# Substitutions in a minibinder modelled against 2-iminobutanoate/2-iminopropanoate deaminase

The starting design was a 78-residue minibinder that laid its first two helices, and the loop between them, against 2-iminobutanoate/2-iminopropanoate deaminase from Pseudomonadota. All structures and binding outcomes described here were predicted by computation, and none was measured.

Target sequence: MRITMQSPAIPAPRFRYSPCVRIGQVYQVSGMVALDPVSGQLEGGGVGAETTRILANLLAALPDYGLTLDDLLIARIFTTRFEQFSAINAAWEAVFDERVTPPARTTVGVSALPLNATVEIEFSFVKSSLRKVHQK

Starting design: MKKKIKYKVSKKLAKKFEKKLIKNPEFVREETVQEVFRALYLFMSGKKKEITEEELSEVLDKAFKKYPKLKKLFEKIK

In silico complex, binder last:
């Protein structure tokens, strides 16, 4: 019943976890750090650059999952640099602009992330069967 | 009728372009640019002809027609 999802924009995991799993209409994306999709190496450059890379990889993967940003229920942002929240938020708002309703969101500071990343984001999607409910 | 490859892209050029493109967050949101990212990743991965040179060139042509600034960025690093 639970299946794994794949995309060329998401590197194959090097450890025992699934980058994305689906059951029914629920999709759970593992926490993403700013990986180059081809090399699988972390691309640093600060919290803004890491956030942009994570979102770019996600967006490139969504067609392979059959999803759009309108299906995003919640994003959970983890950062080792919470004092730089404004830079994370600026990168985020460049993607979640007026053309899409933003998801629920949590942002918290943490002491460390894999590969010395400064940002990690976990995403949960629910595939909606109806995007427009009313005619008038 | 055989199509000519309008944009010839080596793996080295594809990598340069992707790195430049990712630094421009205003393009990251654009659906046509998301198609470019995906095509570049398939091309650079090299797995079993997941994308041909002709297909990559067509994706680039579509994006450059829609975003002349993107074409300028590409030509600068060529």
């Amino acid at each position: 019943m639970r299946i794994t999802m794949q995309s060329p924009a998401i590197p194959a995991p090097r450890f025992r976890y699934s980058p994305c799993v689906r059951i029914g209409q629920v999709y759970q994306v593992s926490g993403m750090v700013a990986l180059d999709p081809v090399s699988g190496q972390l691309e640093g450059g600060g919290v803004g650059a890491e956030t942009t890379r994570i979102l770019a990889n996600l967006l490139a993967a969504l067609p392979d999952y059959g999803l759009t940003l309108d299906d995003l229920l919640i994003a959970r942002i983890f950062t080792t640099r919470f004092e730089q929240f404004s830079a994370i938020n600026a990168a985020w708002e460049a993607v979640f602009d007026e053309r899409v309703t933003p998801p629920a969101r949590t942002t918290v500071g943490v002491s460390a992330l894999p590969l010395n990343a400064t940002v990690e984001i976990e995403f949960s999607f629910v595939k909606s069967s109806l995007r427009k409910v009313h005619q008038k | 009728m055989k199509k000519k490859i309008k944009y010839k892209v080596s793996k080295k050029l594809a990598k340069k372009f992707e790195k430049k493109l990712i630094k421009n967050p205003e393009f990251v949101r654009e659906e046509t640019v998301q198609e470019v990212f995906r095509a570049l990743y398939l091309f650079m991965s090299g797995k079993k002809k997941e994308i041909t040179e002709e297909e990559l060139s067509e994706v680039l042509d579509k994006a450059f027609k829609k975003y002349p600034k993107l074409k300028k960025l590409f030509e600068k690093i060529k």

On binder helix 1, Glu18 and Ile22 met target Arg53, while Lys19 faced an acidic patch. The connecting loop lay against target Val95 and Arg99. Helix 2 ran from target Leu59 and Asp64 to the target loops bearing Pro8 and Pro37.

Each trial made substitutions in the best binder so far, termed the parent sequence, and was compared with it.

## The two helices around target Arg53

Trial 1 made Tyr41Ser in helix 2, where the tyrosine had rested on target Pro37 and hydrogen-bonded to target Arg53. Predicted affinity fell sharply. The variant could not be placed reliably on the target, probably because serine is too short to fill the space left by the ring.

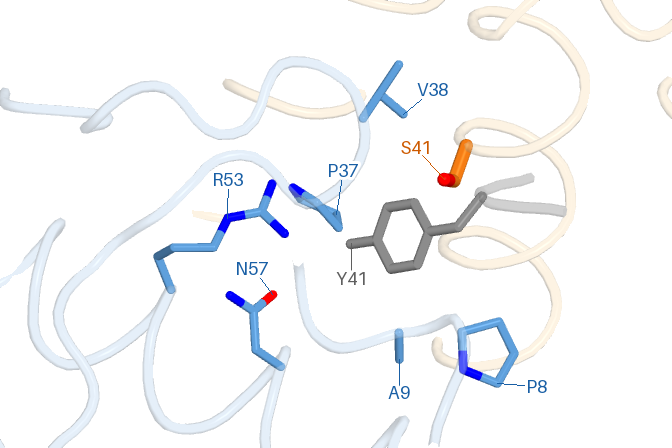
Tyr41Ser near target Pro37, Arg53 and Asn57, with the old side chain gray, the new one orange and target residues blue. Only one of the repeated predictions is pictured each time, with dashes for its possible hydrogen bonds; a bond that most other predictions lack is treated as absent in the text.

Trial 2, Glu18Trp, replaced a helix 1 glutamate that formed a salt bridge with target Arg53 but lay near the like-charged target Glu43. The result was a large predicted loss. No dependable binding mode emerged, suggesting that the lost ion pair or the added bulk outweighed any relief from repulsion.

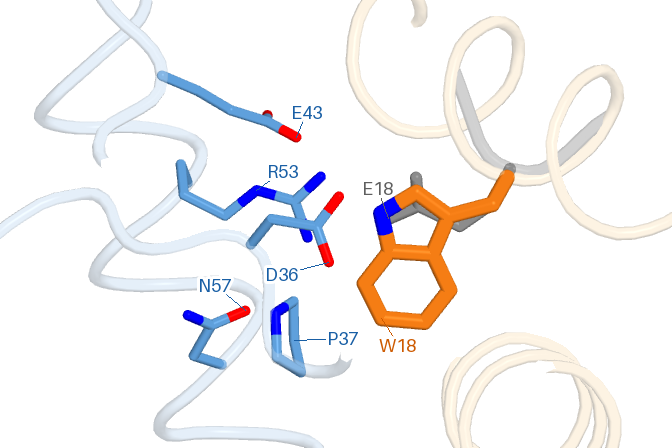
Glu18Trp overlaid on the parent's pose, near target Glu43, Arg53 and Asn57.

In trial 3, Ile22Asn changed the helix 1 residue that leaned against target Arg53. This variant was a much poorer predicted binder, and its position on the target was uncertain. A polar amide may substitute badly for isoleucine's nonpolar packing.

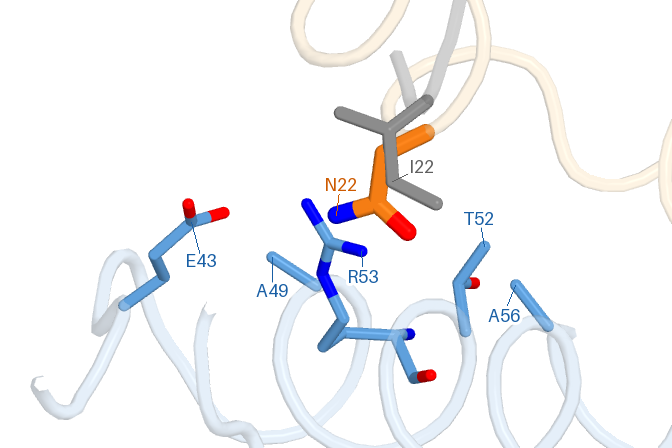
Ile22Asn beside target Thr52, Arg53 and Ala56.

Trial 4 combined Glu18Tyr + Ile22Trp + Tyr41Trp. All three original residues had contacted target Arg53, and the tyrosine also touched target Pro37. Predicted affinity decreased greatly, leaving no trustworthy model of the complex. Crowding or loss of the salt bridge was plausible, but this trial alone could not separate the substitutions.

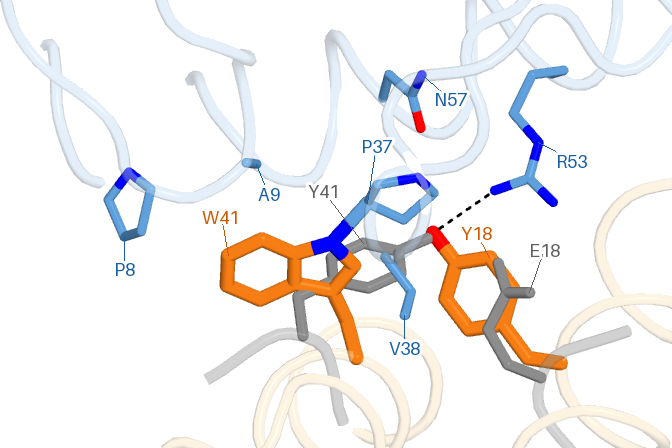
Tyr41Trp and Glu18Tyr with target Pro37, Arg53 and Asn57.

## Helix 2 and the surrounding positions

Trial 5 introduced Glu30Gln + Gln34Val + Arg38Asn + Tyr41Leu. Binder Glu30 and Arg38 had formed salt bridges with target Arg99 and Asp64, respectively; Gln34 had touched target Leu59, and Tyr41 target Pro37 and Arg53. A large predicted loss followed, with no well-defined pose. Removing both ion pairs and the aromatic ring may have left too little to hold the binder.

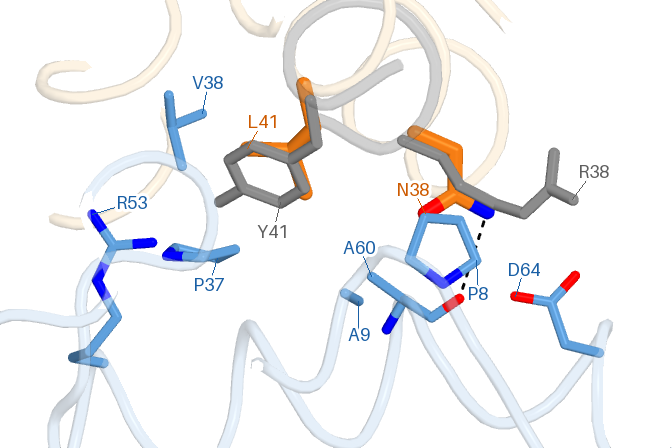
Tyr41Leu and Arg38Asn with target Pro37, Arg53 and Asp64.

Trial 6 tested Ile5Phe + Tyr7Phe + Gln34Met + Phe37Leu, spanning the N-terminal loop and helix 2. Of the original residues, only Gln34 had a steady partner, target Leu59. Predicted affinity was essentially unchanged, and the parent sequence was retained. Met34 kept that contact and Leu37 reached target Ala60. Elsewhere, binder Lys15 paired with target Asp36, and Ile22 and Val28 gained packing, yet these additions brought no evident benefit.

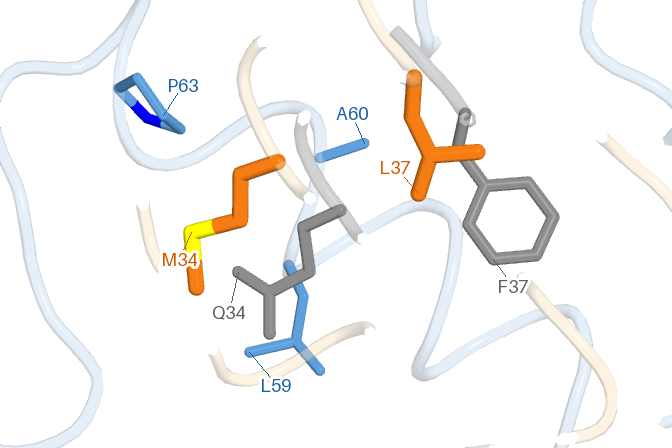
Gln34Met and Phe37Leu beside target Leu59, Ala60 and Pro63.

Trial 7 made Lys19Met + Arg38Glu + Leu42Phe. The lysine had paired with target Asp36 and Glu43 and the arginine with target Asp64, while the leucine lay on target Pro8. Predicted affinity fell steeply, and no contacts could be assigned with confidence. Placing a carboxylate opposite target Asp64 was a likely contributor, although that change was not tested alone.

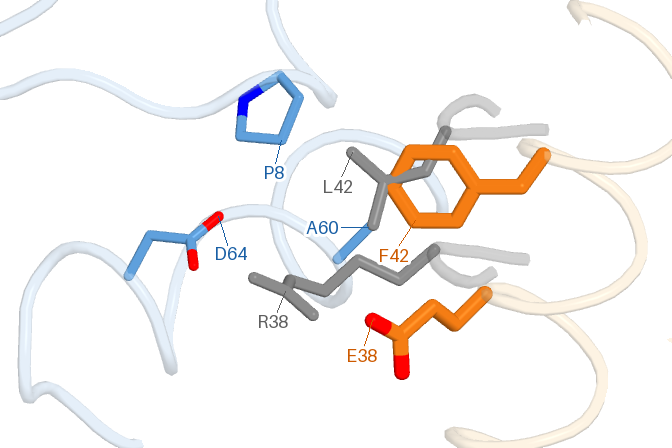
Arg38Glu and Leu42Phe with target Pro8, Ala60 and Asp64.

Trial 8 comprised Lys19Arg + Ile22Lys + Arg29Lys + Gln34Ser. The old lysine had bridged to target Asp36 and Glu43, and the isoleucine and glutamine had touched target Arg53 and Leu59, respectively. The loop arginine had packed against target Val95 and hydrogen-bonded to its backbone, close to target Arg99. The variant was a far poorer predicted binder, without a reliable pose. One possible cause, consistent with Ile22Asn, was the loss of a nonpolar side chain at position 22.

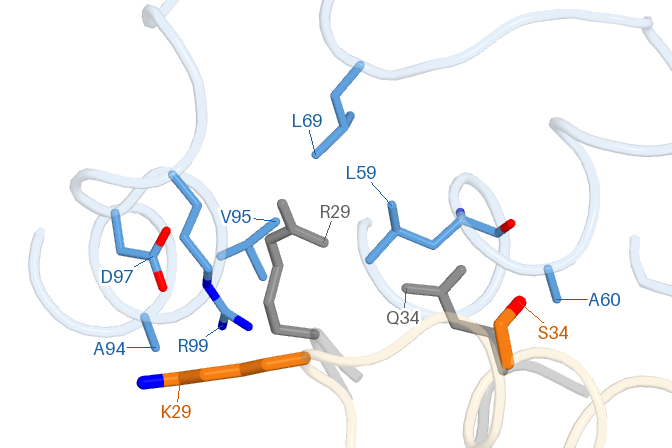
Arg29Lys and Gln34Ser overlaid on the parent's pose, near target Leu59, Val95 and Arg99.

Trial 9 made Tyr41Trp alone, replacing the ring that contacted target Pro37 and Arg53. Predicted affinity rose sharply, and the variant became the parent sequence. Trp41 gave up the hydrogen bond but packed against target Ala9, Pro37, Val38 and Ala60. The broader ring probably covered this nonpolar patch better. In retrospect, the predicted loss in trial 4 pointed to Glu18Tyr, Ile22Trp or both.

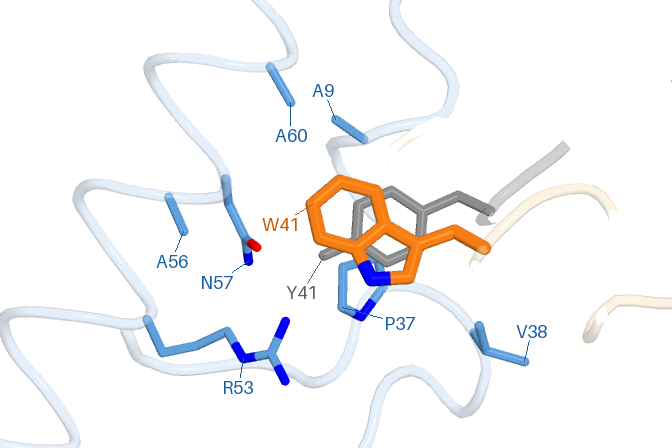
Tyr41Trp among target Ala9, Pro37, Val38 and Ala60.

## The connecting loop and its flanking helices

Trial 10 introduced Pro25Ala + Trp41Tyr + Met44Gln. The loop proline had rested on target Thr52 and Ala94, the tryptophan on the nonpolar patch just described, and the helix 2 methionine on target Val38. Predicted affinity increased, and all three substitutions were carried forward.

The binder shifted on the target. Ala25 formed a backbone-to-backbone hydrogen bond with target Ala94 and touched target Val95 and Asp97. The restored Tyr41 hydrogen-bonded to the backbone of target Ala9 and packed against target Ala9, Pro37, Asn57 and Ala60, while Gln44 met target Pro37. Binder Lys15 took over from Lys19 in pairing with target Asp36. Alanine has the backbone NH that proline lacks and may have let the loop resettle into a pose that suited tyrosine, but no substitution could be credited individually.

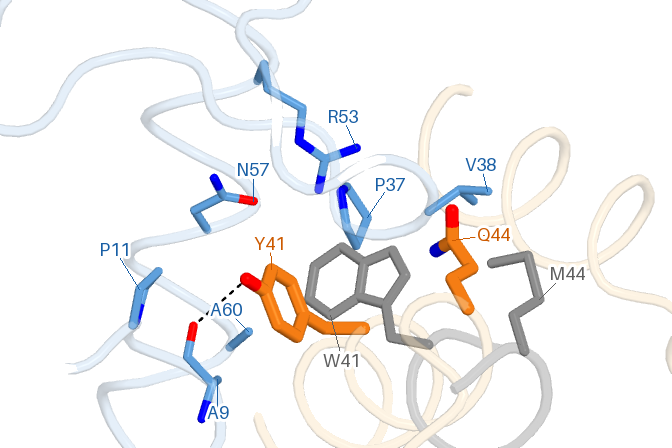
Trp41Tyr and Met44Gln with target Ala9, Pro37, Val38 and Asn57.

Trial 11 tested Val9Ile + Lys19Glu + Asn24Leu + Leu70Ile. Loop residue Asn24 had only grazed target Ala94, and the others, in the N-terminal loop and helices 1 and 4, had no persistent target contact in this parent. There was a predicted gain, and the variant became the parent sequence. None of the new side chains engaged the target steadily, although binder Ile22 now reached target Leu59 and Lys15 approached the like-charged target Arg53. The contacts did not clearly explain the result.

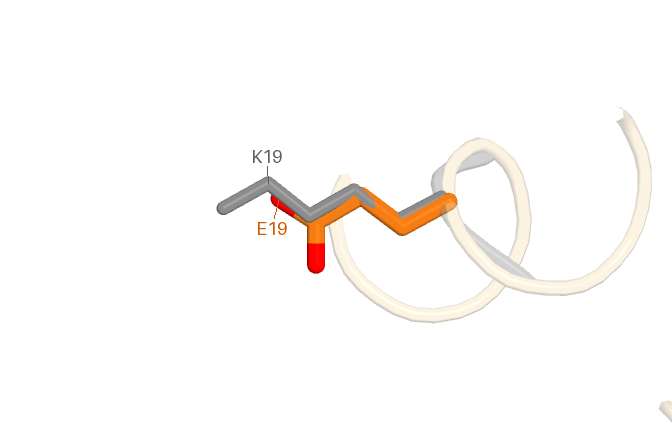
Lys19Glu, with no target residue near enough to be drawn.

Trial 12 combined Lys15Gln + Val28Met + Arg38Met + Glu50Val. The lysine had paired with target Asp36 and Glu43, and the arginine with target Asp64 while lying across target Ala60 and Pro63. The valine and glutamate, both in loops, had touched target Leu59 and Pro8, respectively. Predicted affinity decreased greatly, and the binding mode became uncertain. Neutralizing the basic residues at two acidic sites on the target was a plausible cause.

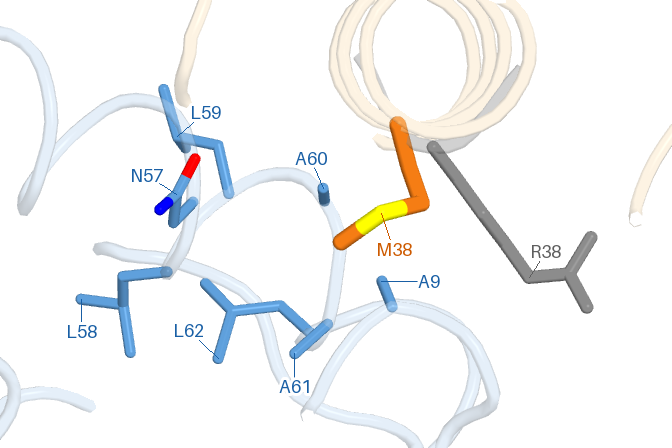
Arg38Met overlaid on the parent's pose, near target Leu59, Ala60 and Leu62.

Trial 13 made Glu18Leu + Ala25Lys + Arg38Ser + Gln44Trp. Binder Glu18 and Arg38 had held salt bridges to target Arg53 and Asp64, respectively; Ala25 had touched target Val95 and Asp97, and Gln44 target Pro37 and Val38. The outcome was a much poorer predicted binder that could not be positioned with confidence. Lost ion pairs may again have mattered, though the larger side chains at positions 25 and 44 could also have interfered.

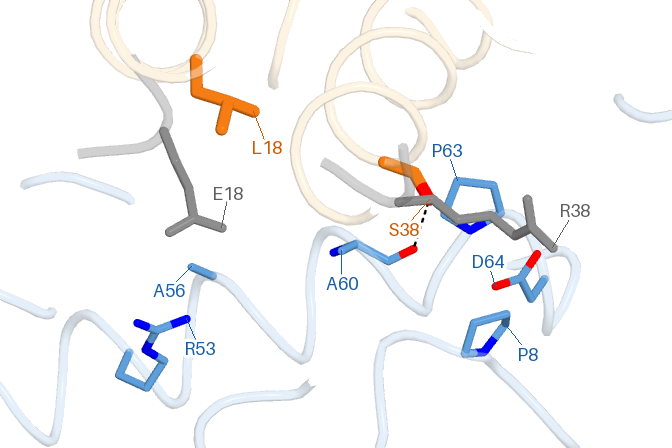
Arg38Ser and Glu18Leu with target Arg53, Ala56 and Asp64.

In trial 14, Ala25Glu altered only the loop alanine that sat against target Val95 and Asp97. Predicted affinity fell, and the alanine was kept. Glu25 preserved both contacts but brought its negative charge close to target Asp97, so repulsion was the likely reason.

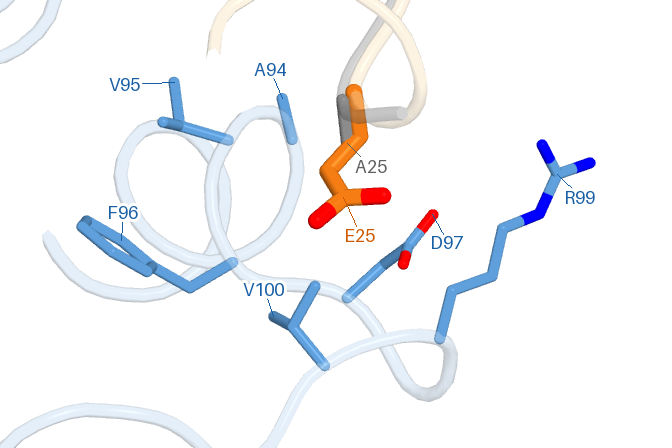
Ala25Glu beside target Val95, Asp97 and Arg99.

## Helix 2 and the loops at either end

Trial 15 made Thr52Ser in the binder loop after helix 2, where the threonine had no lasting contact with the target. Predicted affinity stayed about level, and the substitution was not adopted. Serine also lacked a steady partner, so the missing methyl group probably mattered little.

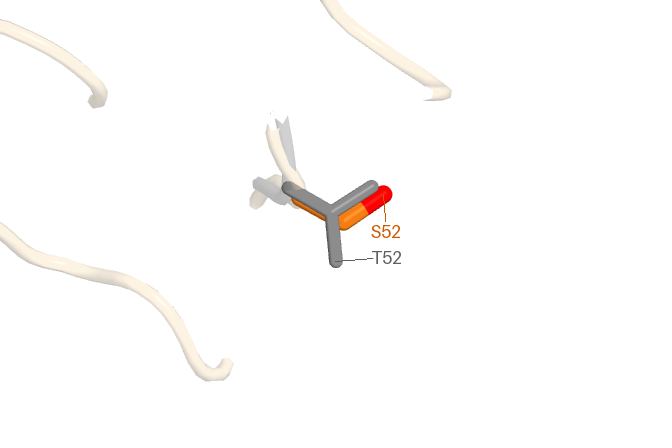
Binder Thr52Ser, with no target residue close enough to be shown.

Trial 16 introduced Val28Glu + Gln34Glu + Tyr41Ile. The valine had touched target Leu59. The glutamine had nestled among target Leu59, Leu62, Pro63 and Thr68, hydrogen-bonding to the backbone of target Leu67 and Leu69, and the tyrosine had occupied the site around target Ala9 and Pro37. A large predicted loss resulted, with no dependable pose. Possible causes included charge against a nonpolar surface, the loss of glutamine's hydrogen-bond donor and the removal of the aromatic ring.

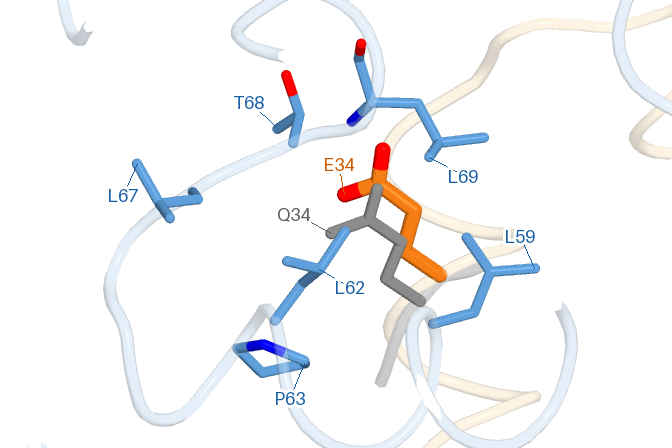
Gln34Glu overlaid on the parent's pose, near target Leu59, Leu67, Thr68 and Leu69.

## The interface as a whole

The best design came from trial 11. It was a far better predicted binder than the starting design, and its interface was modelled with confidence. It carried Val9Ile + Lys19Glu + Asn24Leu + Pro25Ala + Met44Gln + Leu70Ile, with position 41 back at tyrosine.

Final design: MKKKIKYKISKKLAKKFEEKLIKLAEFVREETVQEVFRALYLFQSGKKKEITEEELSEVLDKAFKKYPKIKKLFEKIK

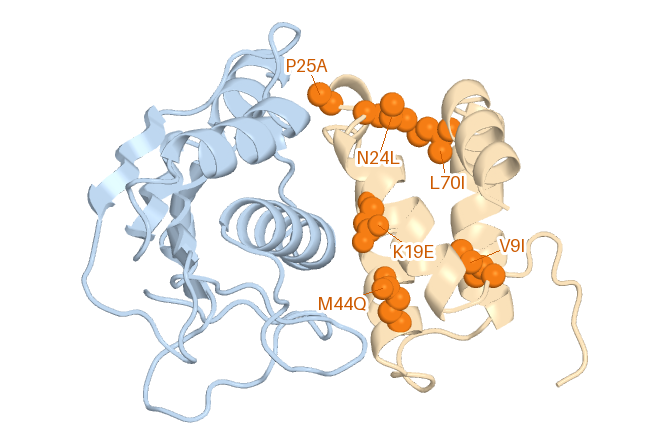
The final complex, with the target pale blue, the binder pale orange and side chains that differ from the start as orange spheres.

The predictions favored a large aromatic residue at binder position 41, facing target Ala9, Pro37 and Ala60. Tryptophan was much better in the starting design, and tyrosine served well after the pose shifted. They also favored Glu18 opposite target Arg53, nonpolar Ile22 against target Leu55, Ala56 and Leu59, and small, uncharged Ala25 beside target Val95 and Asp97.

Support for other positions came only from modelled contacts and combined substitutions. It suggested keeping basic residues at positions 15 and 38, facing target Asp36 and Glu43 and target Asp64 respectively, and, in the final pose, a glutamine at 34 to hydrogen-bond to the target backbone. The predictions argued most directly against a small side chain at 41, a bulky aromatic at 18, a polar residue at 22 and a negative charge at 25.